# Tuning a helical minibinder against a bacterial Aha1-like protein

The target is a bacterial Activator of Hsp90 ATPase homologue 1/2-like C-terminal domain-containing protein: MLKIVEQSVHLPAGPDALYRMYLNPHEHAAITGSPVVRIAPEVGAEFWAFDGRIHGRILALSAGRQIVQSWRSFEWRPEDLDGTLVLVFSPDAGGGRIESCLVNAPDHLYEKLAANWPMRYWDPWRAYLSR

The starting design is a 90-residue minibinder: MSELEKRIKKIEQQVKGIKRLIKFYERLIKEYKEQLENNPDLSEKEREFIREAIKEFLENRELFEKQLARAEKQLRELEGKFKEEKEEEQ

The site lies mostly on the target's strands, where nonpolar Ile4, Val86, Val88 and Val103 mix with charged Glu6, Glu99 and Arg65. The binder's first helix lays Leu21, Phe24, Tyr25 and Leu28 against this surface, and its second contributes Phe49 and Phe57.

All structures and effects here come from computation, not from experiment. Each round mutates the best design so far, called the reference, and is compared with it.

## Round 1

Would changing the binder's Lys10 to Arg weaken or strengthen predicted binding? Probably neither. Lys10, on the first helix, hydrogen-bonds to the backbone of the target's Glu79 and rests against its Leu81. Arginine, also long and positive, keeps the bond but loses the packing. Lysine stays.

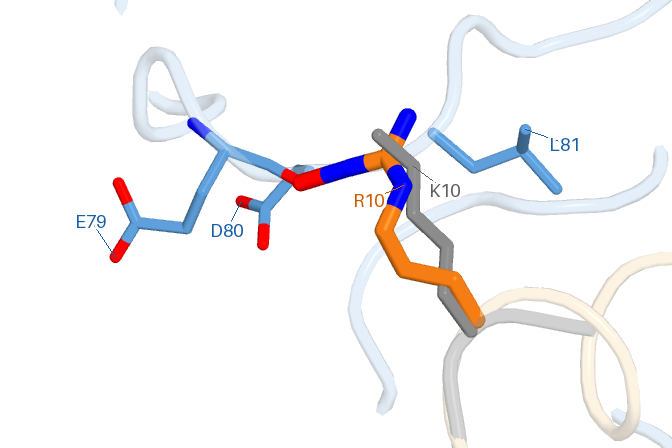
Lys10 to Arg beside the target's Glu79, Asp80 and Leu81, with the old side chain gray, the new one orange and target residues blue. Here and below, any dashes link polar atoms that lie close in one sampled model; only those that persist from model to model count as bonds in the text.

## Round 2

Is Lys10 to Val predicted to enhance affinity, reduce it or leave it alone? Leave it alone. Valine makes the opposite trade, touching the target's Leu81 but offering no side-chain donor for Glu79. Neither contact seems essential by itself, and the reference stands.

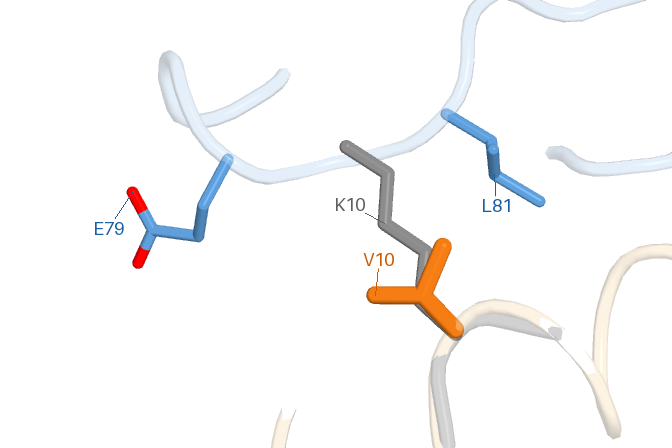
Lys10 to Val near the target's Glu79 and Leu81.

## Round 3

If we introduce Ala53 to Ser, should we expect better binding? Yes, an improvement is predicted. This second-helix position only grazes the target's Arg65, before and after, so its own contacts do not explain the gain.

Elsewhere, the binder's Gln13 gains a hydrogen bond to the backbone of target Asn104, Tyr32 gains one to target Ser90, and Phe49 reaches target Phe89. Its Glu56 loses the packing and salt bridge with Arg65. The small hydroxyl may shift how the helices settle. This design becomes the reference.

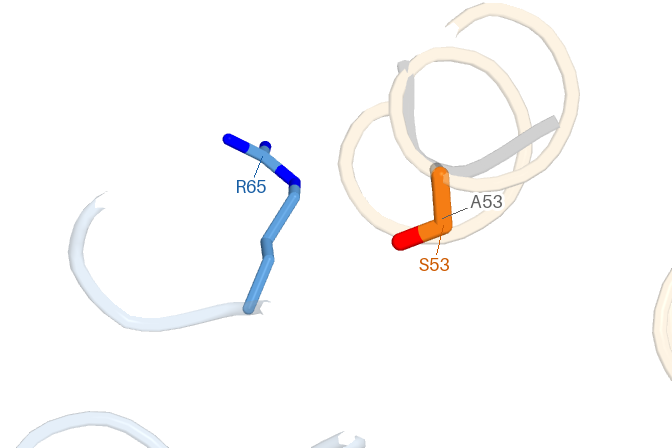
Ala53 to Ser next to the target's Arg65.

## Round 4

Arg27 to Ser: keep or toss? Either, since predicted binding hardly moves. Serine is too short to maintain this first-helix salt bridge with the target's Glu6, which suggests the bridge is dispensable. The binder's Ser53 now hydrogen-bonds to target Arg65, as it does in many variants. Arg27 remains.

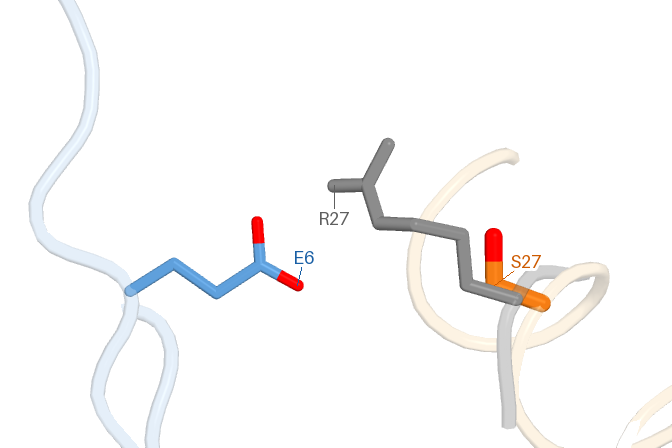
Arg27 to Ser opposite the target's Glu6.

## Round 5

Would Leu28 to Arg with Glu46 to Ile make predicted binding weaker or stronger? Probably neither, as the two designs come out about equal. Leu28 lies against the target's Val88 and Glu99. Arginine gives up Val88 but forms salt bridges with target Glu6 and Glu99. On the second helix, Ile46 loses the contact glutamate had with target Pro91. Gains and losses may cancel, and neither mutation is retained.

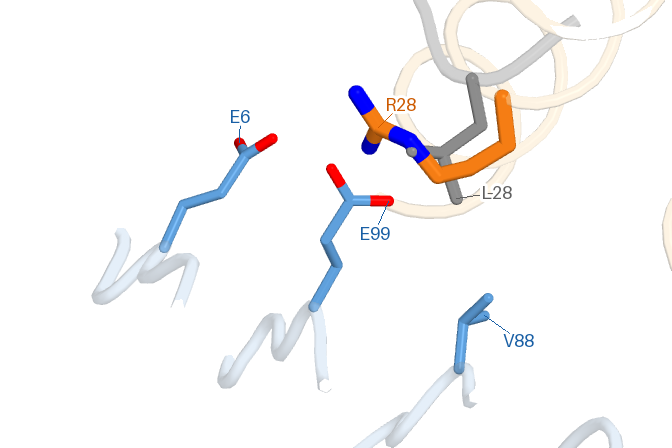
Leu28 to Arg among the target's Glu6, Val88 and Glu99.

## Round 6

How should we classify Arg20 to Met with Arg27 to Lys? As neutral for predicted affinity. Arg20, on the first helix, touches the target's Ile4, and flexible, nonpolar methionine extends that contact to Lys3 and Val103. Lys27 preserves the salt bridge with target Glu6. The wider packing brings the pair no advantage, so the reference holds.

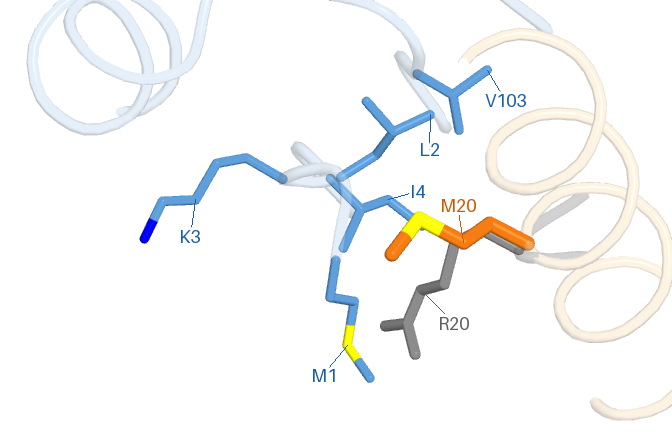
Arg20 to Met with the target's Lys3, Ile4 and Val103.

## Round 7

Should we expect Phe57 to Tyr to improve the binder? No, expect little change. The second-helix ring stays on the target's Val88 and adds contact with its Gln66. Meanwhile, the binder's Phe49 slips off target Pro15 and Phe89, and Tyr32 loses its bond to target Ser90. Phenylalanine stays.

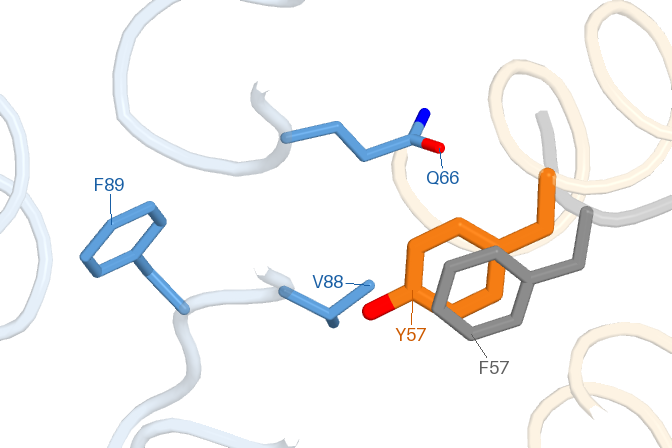
Phe57 to Tyr near the target's Gln66, Val88 and Phe89.

## Round 8

Are Arg27 to Asn and Phe57 to Tyr worth keeping together? Predicted binding is much the same either way. Tyr57 again touches the target's Gln66 and Val88, while short, neutral Asn27 drops the salt bridge with its Glu6. That bridge again looks optional. Both mutations are set aside.

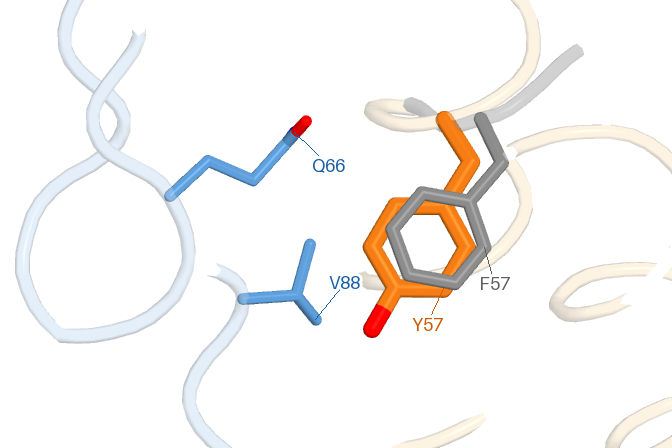
Phe57 to Tyr against the target's Gln66 and Val88.

## Round 9

Would Leu28 to Ile loosen or tighten modelled binding? Most likely neither. Isoleucine branches closer to the backbone, and it keeps contact with the target's Glu99 while losing Val88. An exact fit here seems unnecessary, and leucine remains.

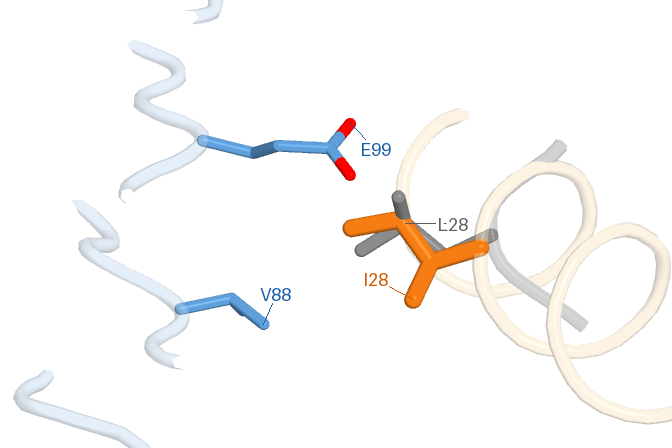
Leu28 to Ile beside the target's Val88 and Glu99.

## Round 10

Does Leu28 to Gln raise, lower or preserve predicted affinity? It preserves it. Glutamine packs against the target's Val88 and Glu99, as leucine does. A position between a nonpolar and an acidic neighbor can apparently take a polar tip. The reference is unchanged.

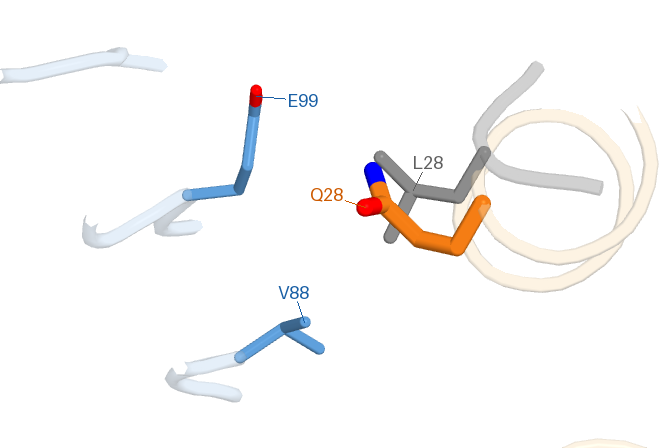
Leu28 to Gln with the target's Val88 and Glu99.

## Round 11

If we introduce Arg20 to His and Asn60 to Met, should we expect binding to improve? Yes, it is predicted to. His20 keeps arginine's contact with the target's Ile4, adds Val103 and hydrogen-bonds to Glu6. A compact ring with polar nitrogens plausibly suits this mixed patch. On the second helix, Met60 trades asparagine's hydrogen bond to target Gln66 for nonpolar contact with target Ala60.

The first helix also resettles: Gln13 moves from target Leu81 and Asn104 to Leu2, Gln14 picks up target Leu81, and Tyr25 reaches target Val86. Neither mutation is tested alone, so the credit belongs to the pair. Both enter the new reference.

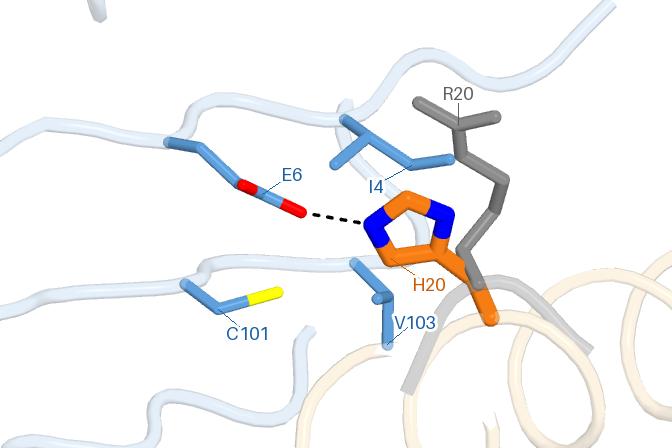
Arg20 to His among the target's Ile4, Glu6, Cys101 and Val103.

## Round 12

Lys10 to Arg with Glu56 to Asp: keep or toss? Either, as computed binding is similar. Arg10 retains lysine's contacts with the target's Glu79 and Leu81. Glu56, on the second helix, by now touches and hydrogen-bonds to target Ser62. Aspartate does the same and adds a salt bridge with target Arg65, but the binder's Ser53 loses its bond to that arginine. Neither mutation carries forward.

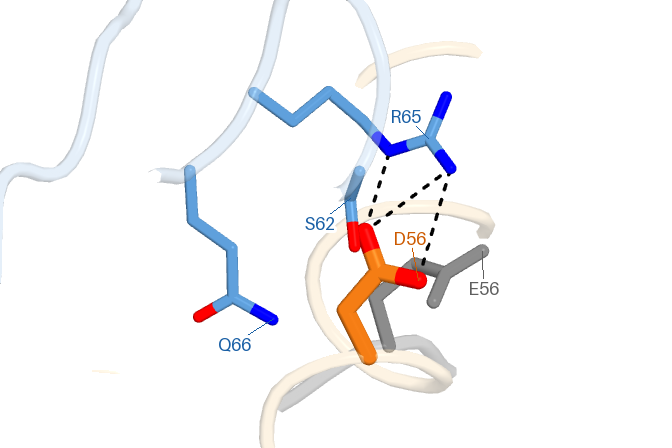
Glu56 to Asp near the target's Ser62, Arg65 and Gln66.

## Round 13

With Lys10 to Arg alone, is predicted binding weaker or stronger than for this reference? Probably about the same. Both side chains reach the backbone of the target's Glu79 and lie against its Leu81, so they appear interchangeable. Lysine stays.

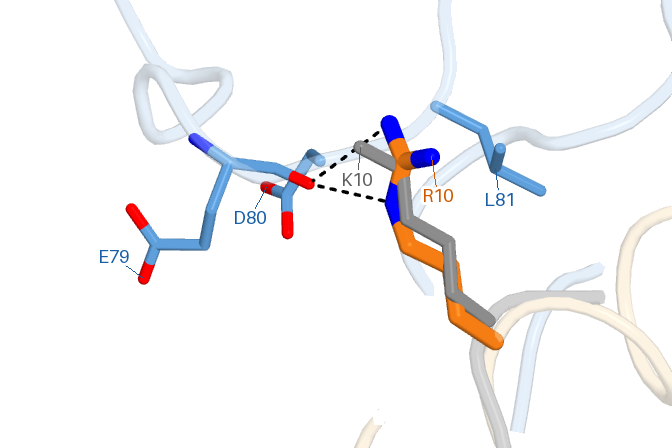
Lys10 to Arg with the target's Glu79, Asp80 and Leu81.

## Round 14

Is Glu56 to Asp alone enhancing, reducing or neutral for predicted affinity? Neutral. The shorter acid again holds the target's Ser62 and pairs with its Arg65, and again the binder's Ser53 loses its hydrogen bond. Arg65 may simply be exchanging partners. Glutamate remains.

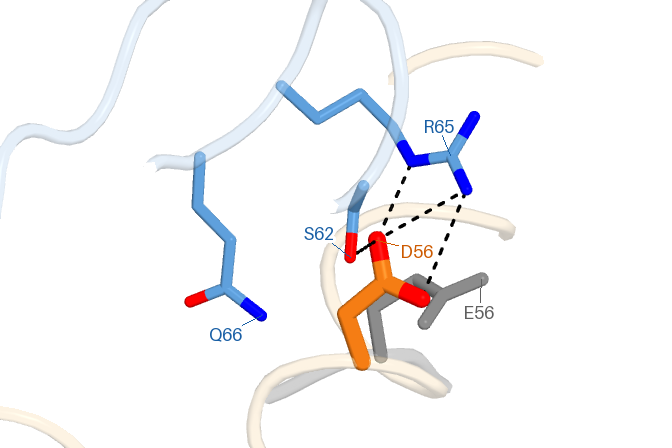
Glu56 to Asp beside the target's Ser62, Arg65 and Gln66.

## Round 15

Should we expect a gain from Glu52 to Gln? No meaningful change is predicted. This second-helix residue leans on the target's Arg65 without a salt bridge, and similarly shaped glutamine does likewise. The charge seems to matter little, and the reference stands.

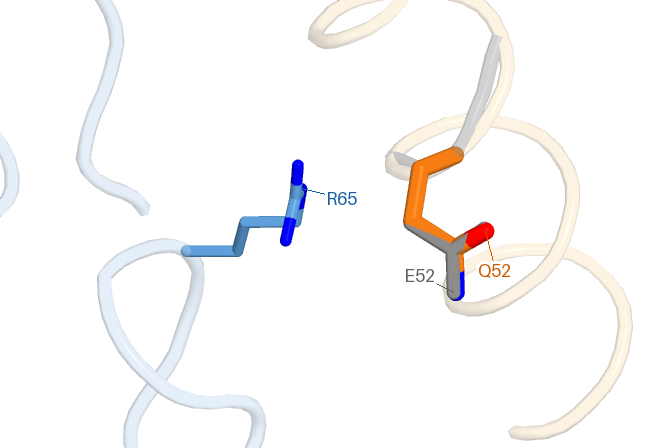
Glu52 to Gln against the target's Arg65.

## Round 16

Do Lys10 to Arg and Asn38 to Tyr earn a place? Predicted binding is essentially unaffected. Arg10 keeps the contacts with the target's Glu79 and Leu81, while position 38, on the first helix, has no lasting target contact as either residue. Neither is adopted.

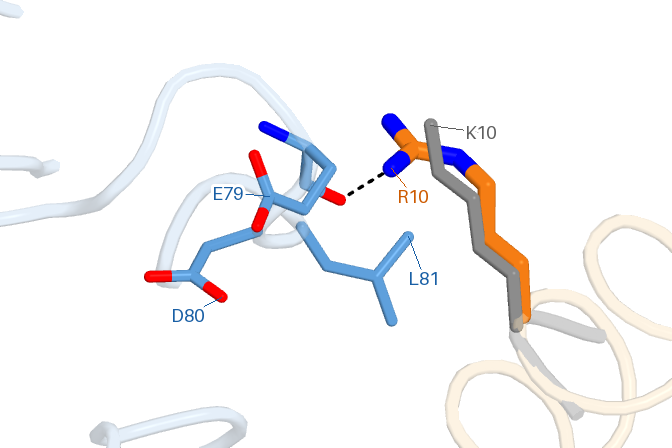
Lys10 to Arg near the target's Glu79, Asp80 and Leu81.

## Round 17

Would Met1 to Leu with Lys10 to Arg weaken or strengthen computed binding? Probably neither. The binder's first residue, in a loop, makes no steady contact before or after, and Arg10 reproduces lysine's hold on target Glu79 and Leu81. The reference stays.

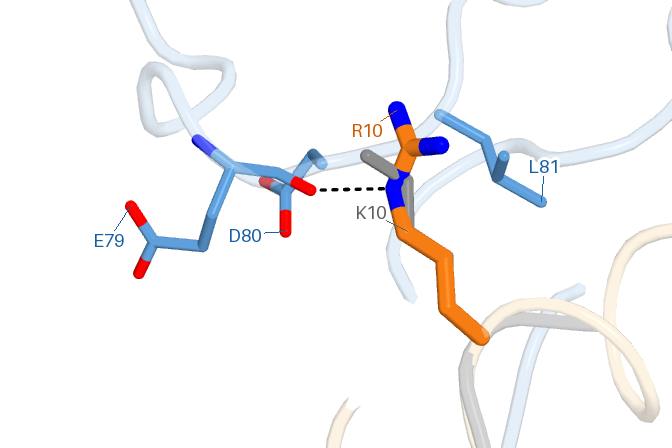
Lys10 to Arg alongside the target's Glu79, Asp80 and Leu81.

## Round 18

How does Leu28 to Phe rate for predicted affinity? Neutral. Leucine in this reference touches only the target's Val88, and the larger ring also reaches its Glu99. However, the binder's Phe49 loses contact with target Pro15, and Glu56 stops packing against target Ser62. The extra bulk brings no net gain, so leucine stays.

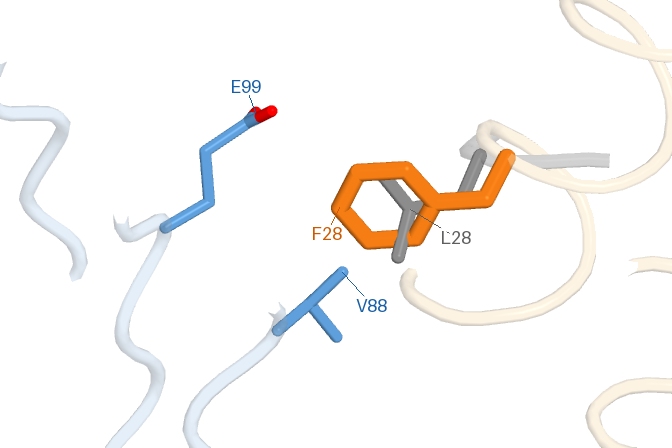
Leu28 to Phe between the target's Val88 and Glu99.

## What this target wants

The best design comes from round 11 and carries Arg20 to His, Ala53 to Ser and Asn60 to Met. It is predicted to bind better than the start, with a confidently modelled interface.

Its sequence is: MSELEKRIKKIEQQVKGIKHLIKFYERLIKEYKEQLENNPDLSEKEREFIRESIKEFLEMRELFEKQLARAEKQLRELEGKFKEEKEEEQ

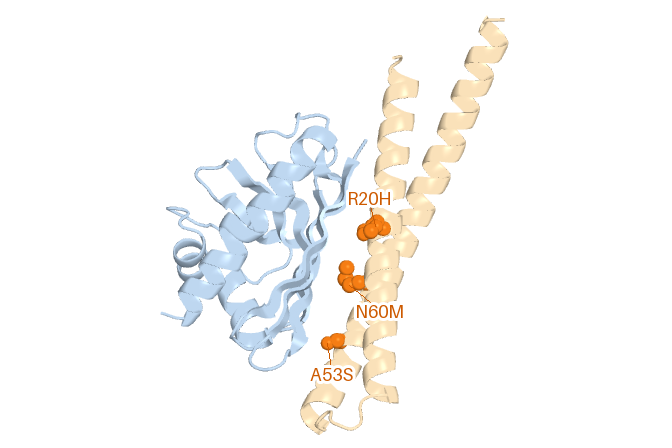
The final complex, with the target pale blue, the binder pale orange and side chains that differ from the start as orange spheres.

The predictions favor nonpolar and aromatic side chains across the target's strands. The binder's Leu21 covers target Thr84 and Val103, Phe24 spans Val86, Val88 and Cys101, and Tyr25 hydrogen-bonds to Gln66. Phe49 sits against target Pro15, Arg65, Ser90 and Pro91. These binder positions are never mutated, so their importance is inferred from contacts. At 57, either phenylalanine or tyrosine serves against target Val88.

Around that core, the predictions favor a small serine at 53 beside target Arg65, and histidine at 20 together with methionine at 60. Binder positions 10, 27, 28, 52 and 56 tolerate every replacement tried.

No mutation is predicted to be clearly harmful, so the main thing to avoid is counting on an extra salt bridge, a bulkier residue at 28 or changes away from the interface. None of these improves predicted binding here. The binder's Glu31 also remains near the like-charged Glu99 of the target, a possible repulsion that is left untested.